# Reading a nanobody interface on pyroglutamyl-peptidase I

## The starting complex

The target is pyroglutamyl-peptidase I from Methylocapsa palsarum, an enzyme that removes pyroglutamate from the N-terminus of peptides. The binder is a nanobody. Structures and outcomes here are all computed, not measured, so none of them should be taken as an experimental finding.

Target: MAERLQANLTGSSPIRILVTGFGSFPGVPQNPTARLVAALARQRARFVRLGVDLHLCVLPVTYFGAPETMEALISSLRPHAVLHFGYAVRRRAVCVETRALNHASVLRADANGSSPSRASIDEAPFVAVSALPYRRIAVSFRRAGLKSAVSIDAGDYVCNHIFLRSLMAMKTGAAGFVHIPPVRRAGQQRSALPSHRPDFETVGRAAFFAILETARSLRAAHARPPGLDPRAQGA

Starting binder: EVQLVESGGGLVQAGGSLRLFCAASGFAVSSYPMAWLRQAPGKRREWVALILRSGNTYYADSVKDRFTISRDNAKNTVSLQMNSLKPEDTAIYFCARSRGAKYDLWGQGTQVTVSS

Predicted structure:
Amino acid sequence: MAERLQANLTGSSPIRILVTGFGSFPGVPQNPTARLVAALARQRARFVRLGVDLHLCVLPVTYFGAPETMEALISSLRPHAVLHFGYAVRRRAVCVETRALNHASVLRADANGSSPSRASIDEAPFVAVSALPYRRIAVSFRRAGLKSAVSIDAGDYVCNHIFLRSLMAMKTGAAGFVHIPPVRRAGQQRSALPSHRPDFETVGRAAFFAILETARSLRAAHARPPGLDPRAQGA
Amino acid sequence: EVQLVESGGGLVQAGGSLRLFCAASGFAVSSYPMAWLRQAPGKRREWVALILRSGNTYYADSVKDRFTISRDNAKNTVSLQMNSLKPEDTAIYFCARSRGAKYDLWGQGTQVTVSS
């Protein structure tokens, strides 16, 4: 895969991908997805050689600040895709979300203490489906040695809210959301614990290849003949 | 009336500096993400810099470490400090307000010309 992408560097325009992680929130003073963003930033030269124009941001876990930030970056960068990495304390696998629901809990407060004033997030459809290759992204995580599956339930909190807003802001539907399970704590001995939690380095390597898979799919989609687009919406 | 007005453009030698200003009326600059964009002759308009409500800033790679976006809430202005200017920076510079994943308000632009 990397060798084939490397061979394409000379003839193709870069694929711009905005990748986000999230900051702290109640009960999570250190969000591993913020660390993931920092780790990916150190890989910038590799992404350039592989034809990926990678842009990175750590979003606040807030109902108003996060969509504002994400929407402003989309306006400014005009990315071909957005890929969010969120932390899911209660999950035991990397979950690649297929869709967002137009629904929010009005009772759960964000990191700033704010709650949605209504259960409907936007004047969007009840369900918004990602146009990203979420199955192949899940496969790329499994190839890196992580337990991973697709998911149809991004929840009803800030992650699902941001995912819906990204899908609406990206007119192509090229927005995705990956939930990362708890990772191994710093200083924790690998041999002393079952492999329930992936180590951070494995998550970082897997995310790198998931971003490449996203870029490969976008490049391939632009090369497909008309009439093969599965999103030919009856419009 | 809601508007943005840019000023501070002009002619400058390569390697020089220039500071652009964007005055907002009818709304507070602190209430929205604000951006600078530019358009060189015969080219598409491109994004340059972004300042969020939080004060966090972002820059296009071509201007990173040379340009600084800032905001003065008391004067209701956004500014762009441009250092180490290159002929490639020659363009009309626009101030814009970001709202709903697009720029919904634009200034008229100010010309910056960098001579060799």

Residues are numbered sequentially along each chain. In the starting model, the binder lies on a target helix (E68, T69, A72, L73, S76, L77) and reaches nearby strands (R16, D53, C57). From CDR1, P33 packs on E68 and A72. From CDR2, L50 covers A72 and L73, L52 meets T69, R53 forms a salt bridge with E68, and Y58 packs on C57 and L73. Framework W47 sits over S76 and L77, while CDR3 adds hydrogen bonds at S75 and S76. Binder D61 lies uncomfortably close to target D53, since both are negative.

## CDR2, positions 52 and 58

Q: Trial 1 makes the edit L52P in the parent sequence, here the starting design. L52 packs on target T69. True or false: L52P strengthens predicted binding to the target.

A: False; predicted binding is essentially unchanged, and the parent sequence stays. P52 still packs on T69, but binder R53 loses its salt bridge with E68. Perhaps the kept T69 contact offsets that loss; the contacts don't settle it.

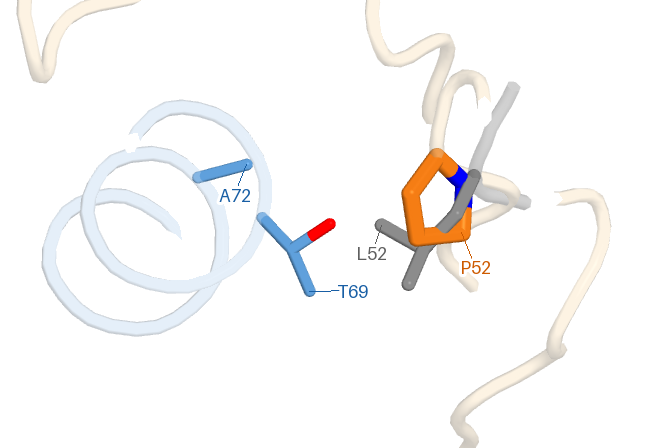
L52P beside target T69 and A72, with the old side chain gray, the new one orange and the target's residues blue. Here and below, any dashes link polar atoms that lie close in one sampled model; the text follows the consensus of the predictions, so the two can differ.

Q: Trial 2 combines L52I and N56S. L52 packs on T69; N56 has no steady target contact. Does predicted binding survive the pair intact?

A: Yes, and it improves, so both edits are carried forward. I52 touches T69 and L73, while S56 still touches nothing steadily. The pose shifts: Y58 gains a side-chain hydrogen bond to the backbone of L56 and packs on L77, while R53 gives up E68 for G65. Isoleucine plausibly suits this greasy spot, but the two edits are not separated.

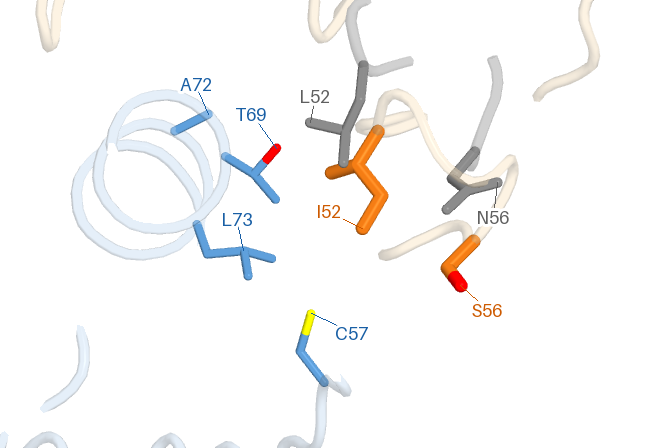
L52I and N56S, with target C57, T69, A72 and L73.

Q: Trial 3 is Y58M. In the parent sequence, Y58 hydrogen-bonds to the backbone of L56 and packs on L73 and L77. Is the Y58M variant a predicted improvement over the running best?

A: No, it's a large step backward, and the parent sequence stays. The model finds no placement it can trust, so M58 has no contacts to read. A likely factor is the loss of the aromatic ring, which methionine's flexible chain does not replace.

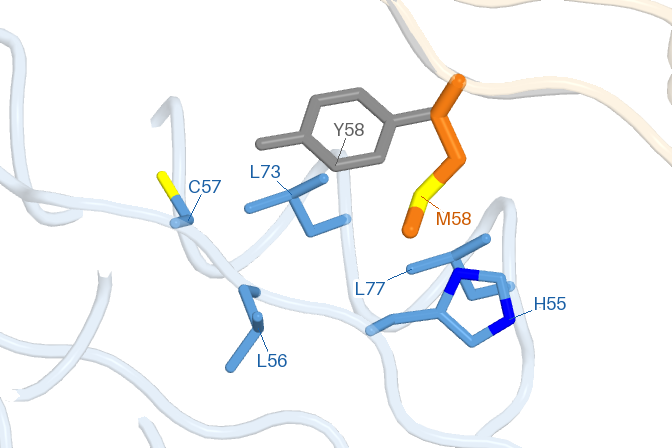
Y58M laid onto the earlier design's pose, with target H55, L56, C57, L73 and L77.

Q: Trial 4 is Y58W, replacing the same tyrosine with its contacts to L56, L73 and L77. In the computational model, does Y58W tighten or loosen the complex?

A: It loosens the complex, plainly though less drastically than methionine, and is not kept. W58 packs on C57 and L73 but loses L77 and the hydrogen bond to L56, even as A101's backbone gains one to S75. Tryptophan keeps an aromatic ring, so its extra bulk may be the problem.

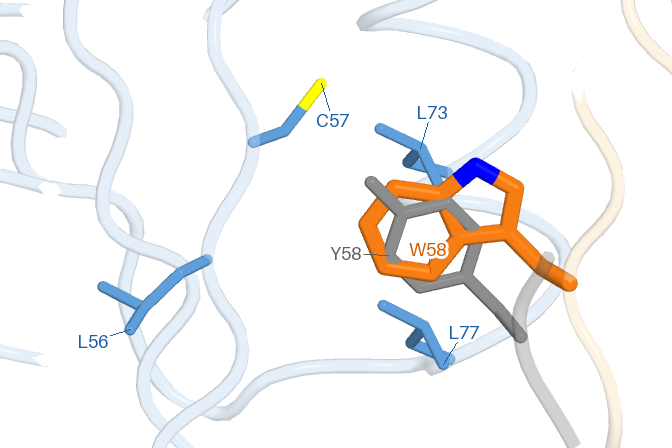
Y58W, with target L56, C57, L73 and L77.

## CDR3, and position 50 beside it

Q: Trial 5 is S98T. S98 only grazes target A72. True or false: S98T strengthens predicted binding to the target.

A: True; predicted binding improves, and T98 joins the parent sequence. T98 itself still only grazes A72. The pose shifts, G100 gains a backbone-to-backbone hydrogen bond with A72, and contacts from R53 to G65 and from A101 to E71 disappear. The gain may come through that new hydrogen bond rather than through threonine's own contact.

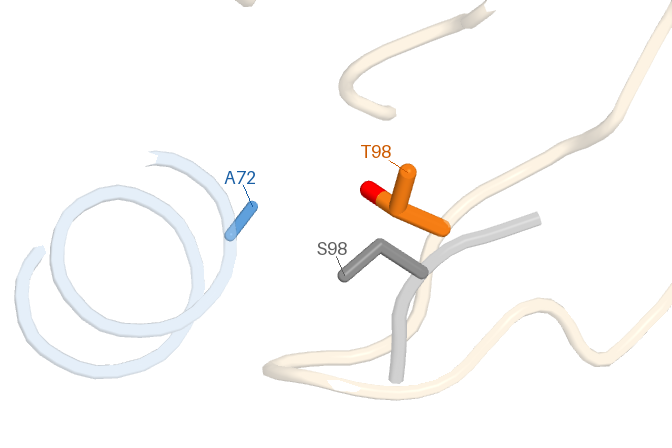
S98T beside target A72.

Q: Trial 6 combines L50F and R99K. L50 packs on L73, and R99 lightly touches E68. Does predicted binding survive this pair intact?

A: No, it weakens greatly, and neither edit is kept. F50 packs on T69, A72 and L73, while K99 has no steady contact. P33, I52 and R53 now crowd E68, but Y58 loses L73 and its hydrogen bond to L56. The larger ring at 50 may displace its neighbours, though R99K could contribute.

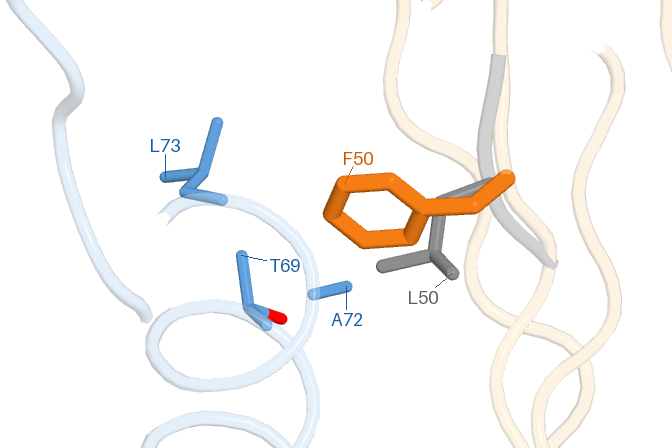
L50F, with the old binder laid onto the new pose and target T69, A72 and L73.

Q: Trial 7 combines L50F with Y103F. L50 packs on L73; Y103 just brushes S76. Is this variant a predicted improvement over the running best?

A: No, it's a large step backward, and the parent sequence stays. F50 again covers T69, A72 and L73, and F103 packs on S75 and S76, yet the whole pose is different. More local contact does not guarantee a better complex. Bulk at 50 is again a plausible cause, with Y103F's share unknown.

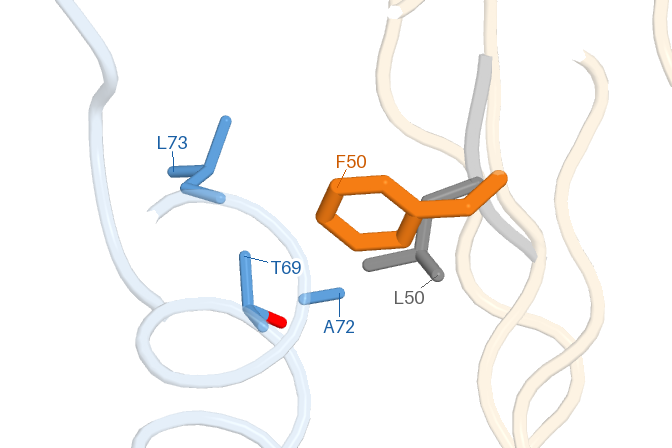
L50F, with the old binder laid onto the new pose and target T69, A72 and L73.

Q: Trial 8 is Y103Q, replacing the tyrosine that just brushes S76. In the computational model, does Y103Q tighten or loosen the complex?

A: It tightens the complex, and Q103 is carried forward. Q103 has no steady target contact, while A101's backbone gains a hydrogen bond to S75. Tyrosine's bulk was apparently doing little here, and a smaller polar side chain may let the loop sit better.

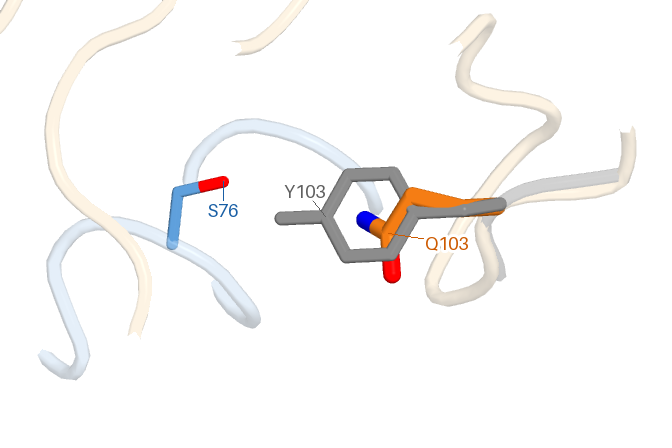
Y103Q near target S76.

## CDR2 again, with CDR3 and CDR1

Q: Trial 9 combines Y58S and G100S. Y58 hydrogen-bonds to the backbone of L56 and packs on L73 and L77; G100 shares a backbone-to-backbone hydrogen bond with A72. True or false: the pair strengthens predicted binding to the target.

A: False; predicted binding gets much weaker, and the parent sequence stays. S58 only skims T69, S100 has no steady contact, and the pose is different. Serine is too small to fill tyrosine's place, but this trial cannot separate that from the change at 100.

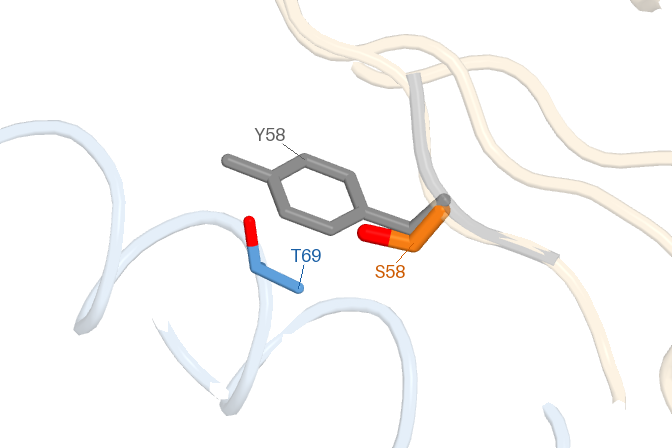
Y58S, with the old binder laid onto the new pose and target T69.

Q: Trial 10 is L50W, alone. L50 packs on A72 and L73. Does predicted binding survive L50W intact?

A: No, it weakens greatly, and L50 stays. The model gives no dependable placement, so W50's contacts cannot be read. Tryptophan is much larger than leucine, and probably too large for this spot.

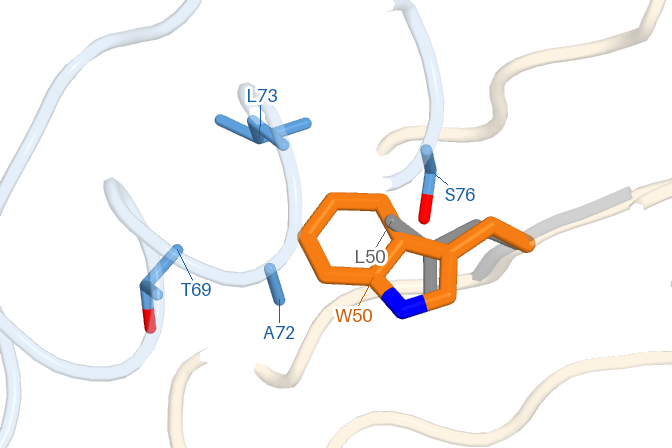
L50W laid onto the earlier design's pose, with target T69, A72, L73 and S76.

Q: Trial 11 is I52M. I52 packs on T69 and L73. Is the I52M variant a predicted improvement over the running best?

A: No, it's a large step backward, and I52 stays. M52 reaches E68, T69 and A72, but the pose shifts: Y58 loses L56, L73 and L77, and binder R44 comes near target R16, a like charge. Methionine's longer, more flexible chain may be what disturbs the fit.

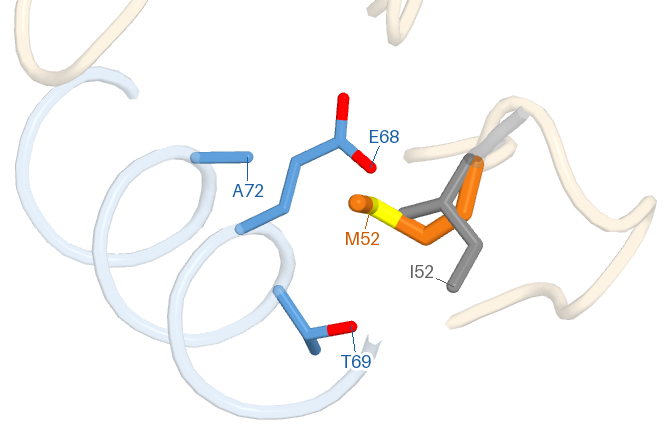
I52M, with the old binder laid onto the new pose and target E68, T69 and A72.

Q: Trial 12 is Y58S, now alone, removing the tyrosine that meets L56, L73 and L77. In the computational model, does Y58S tighten or loosen the complex?

A: It loosens the complex greatly, and Y58 stays. S58 only skims T69, and the pose is different. With G100 untouched, serine at 58 is enough by itself to bring a large predicted loss, probably because the big ring is gone.

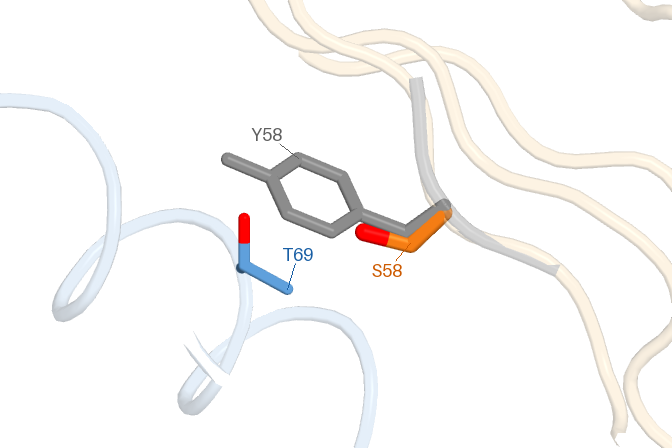
Y58S, with the old binder laid onto the new pose and target T69.

Q: Trial 13 combines P33L and Y58F. P33 packs on A72; Y58 packs on L73 and L77 and hydrogen-bonds to the backbone of L56. True or false: the pair strengthens predicted binding to the target.

A: True; predicted binding improves, and both edits are carried forward. L33 packs on E68, and F58 covers C57, L73 and L77 without the hydrogen bond. R53 regains its salt bridge with E68, while L50 loses L73 and T98 loses A72. Phenylalanine keeps the ring against a greasy patch, a plausible help, but the edits' shares are unknown.

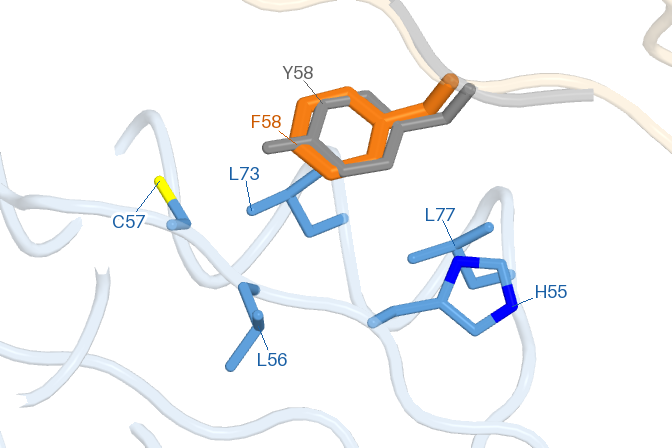
Y58F, with target H55, L56, C57, L73 and L77.

Q: Trial 14 is L33V. L33 packs on E68. Does predicted binding survive L33V intact?

A: No, it weakens greatly, and L33 stays. V33 still packs on E68, but the pose shifts: F58 loses L73 and L77, D61 loses its salt bridge with target R16, and R44 moves near R16 instead. Valine's shorter side chain may support the pose less well.

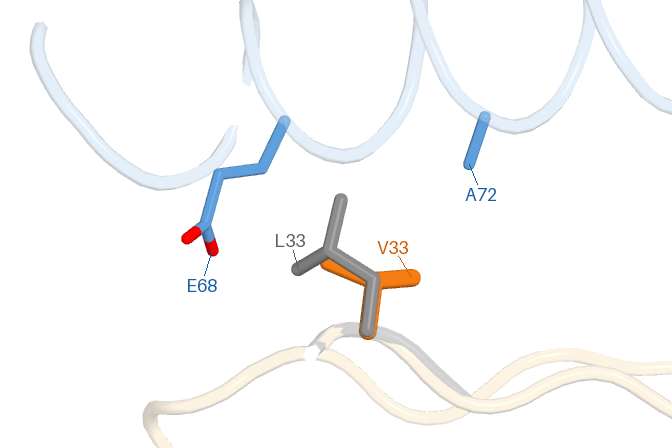
L33V, with the old binder laid onto the new pose and target E68 and A72.

## What this target wants from a binder

The best design is the parent sequence left by trial 13, predicted to bind far better than the start. It carries P33L, L52I, N56S, Y58F, S98T and Y103Q.

Final binder: EVQLVESGGGLVQAGGSLRLFCAASGFAVSSYLMAWLRQAPGKRREWVALIIRSGSTFYADSVKDRFTISRDNAKNTVSLQMNSLKPEDTAIYFCARTRGAKQDLWGQGTQVTVSS

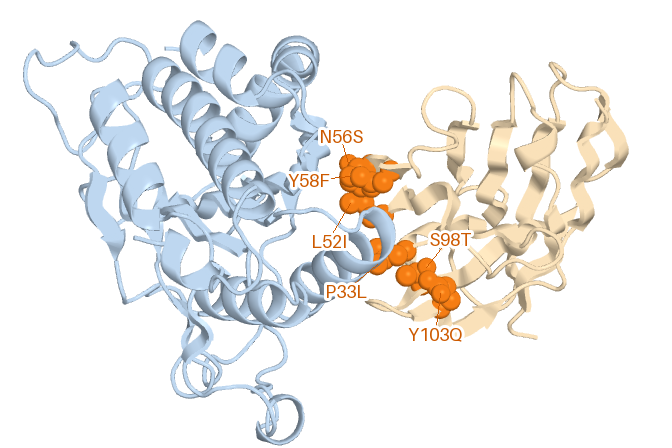
The whole final complex, target pale blue and binder pale orange, with the side chains that differ from the start as orange spheres.

The predictions favor an aromatic side chain of moderate size at 58, set against C57, L73 and L77. Phenylalanine and tyrosine serve, tryptophan does worse, and methionine and serine do far worse. At 50 they favor leucine: tryptophan alone is heavily penalized, and phenylalanine fails in both pairings. At 52, isoleucine over T69 looks best, though it arrived with N56S; proline matches the original leucine, and methionine is to be avoided. At 33, leucine against E68 is favored over valine, while its advantage over proline is tied up with Y58F.

Charge matters at the edges. In the final model, R53 pairs with E68 and D61 with R16, so both are sensible to keep, though neither was edited; D61 still sits near D53. In CDR3, the backbones of G100 and A101 hydrogen-bond to E68 and S75, while threonine at 98 and glutamine at 103 are favored without strong contacts of their own. Above all, the predictions warn against adding bulk at 50 or judging an edit by its local contacts alone, because several edits that gain contacts cost the complex its pose.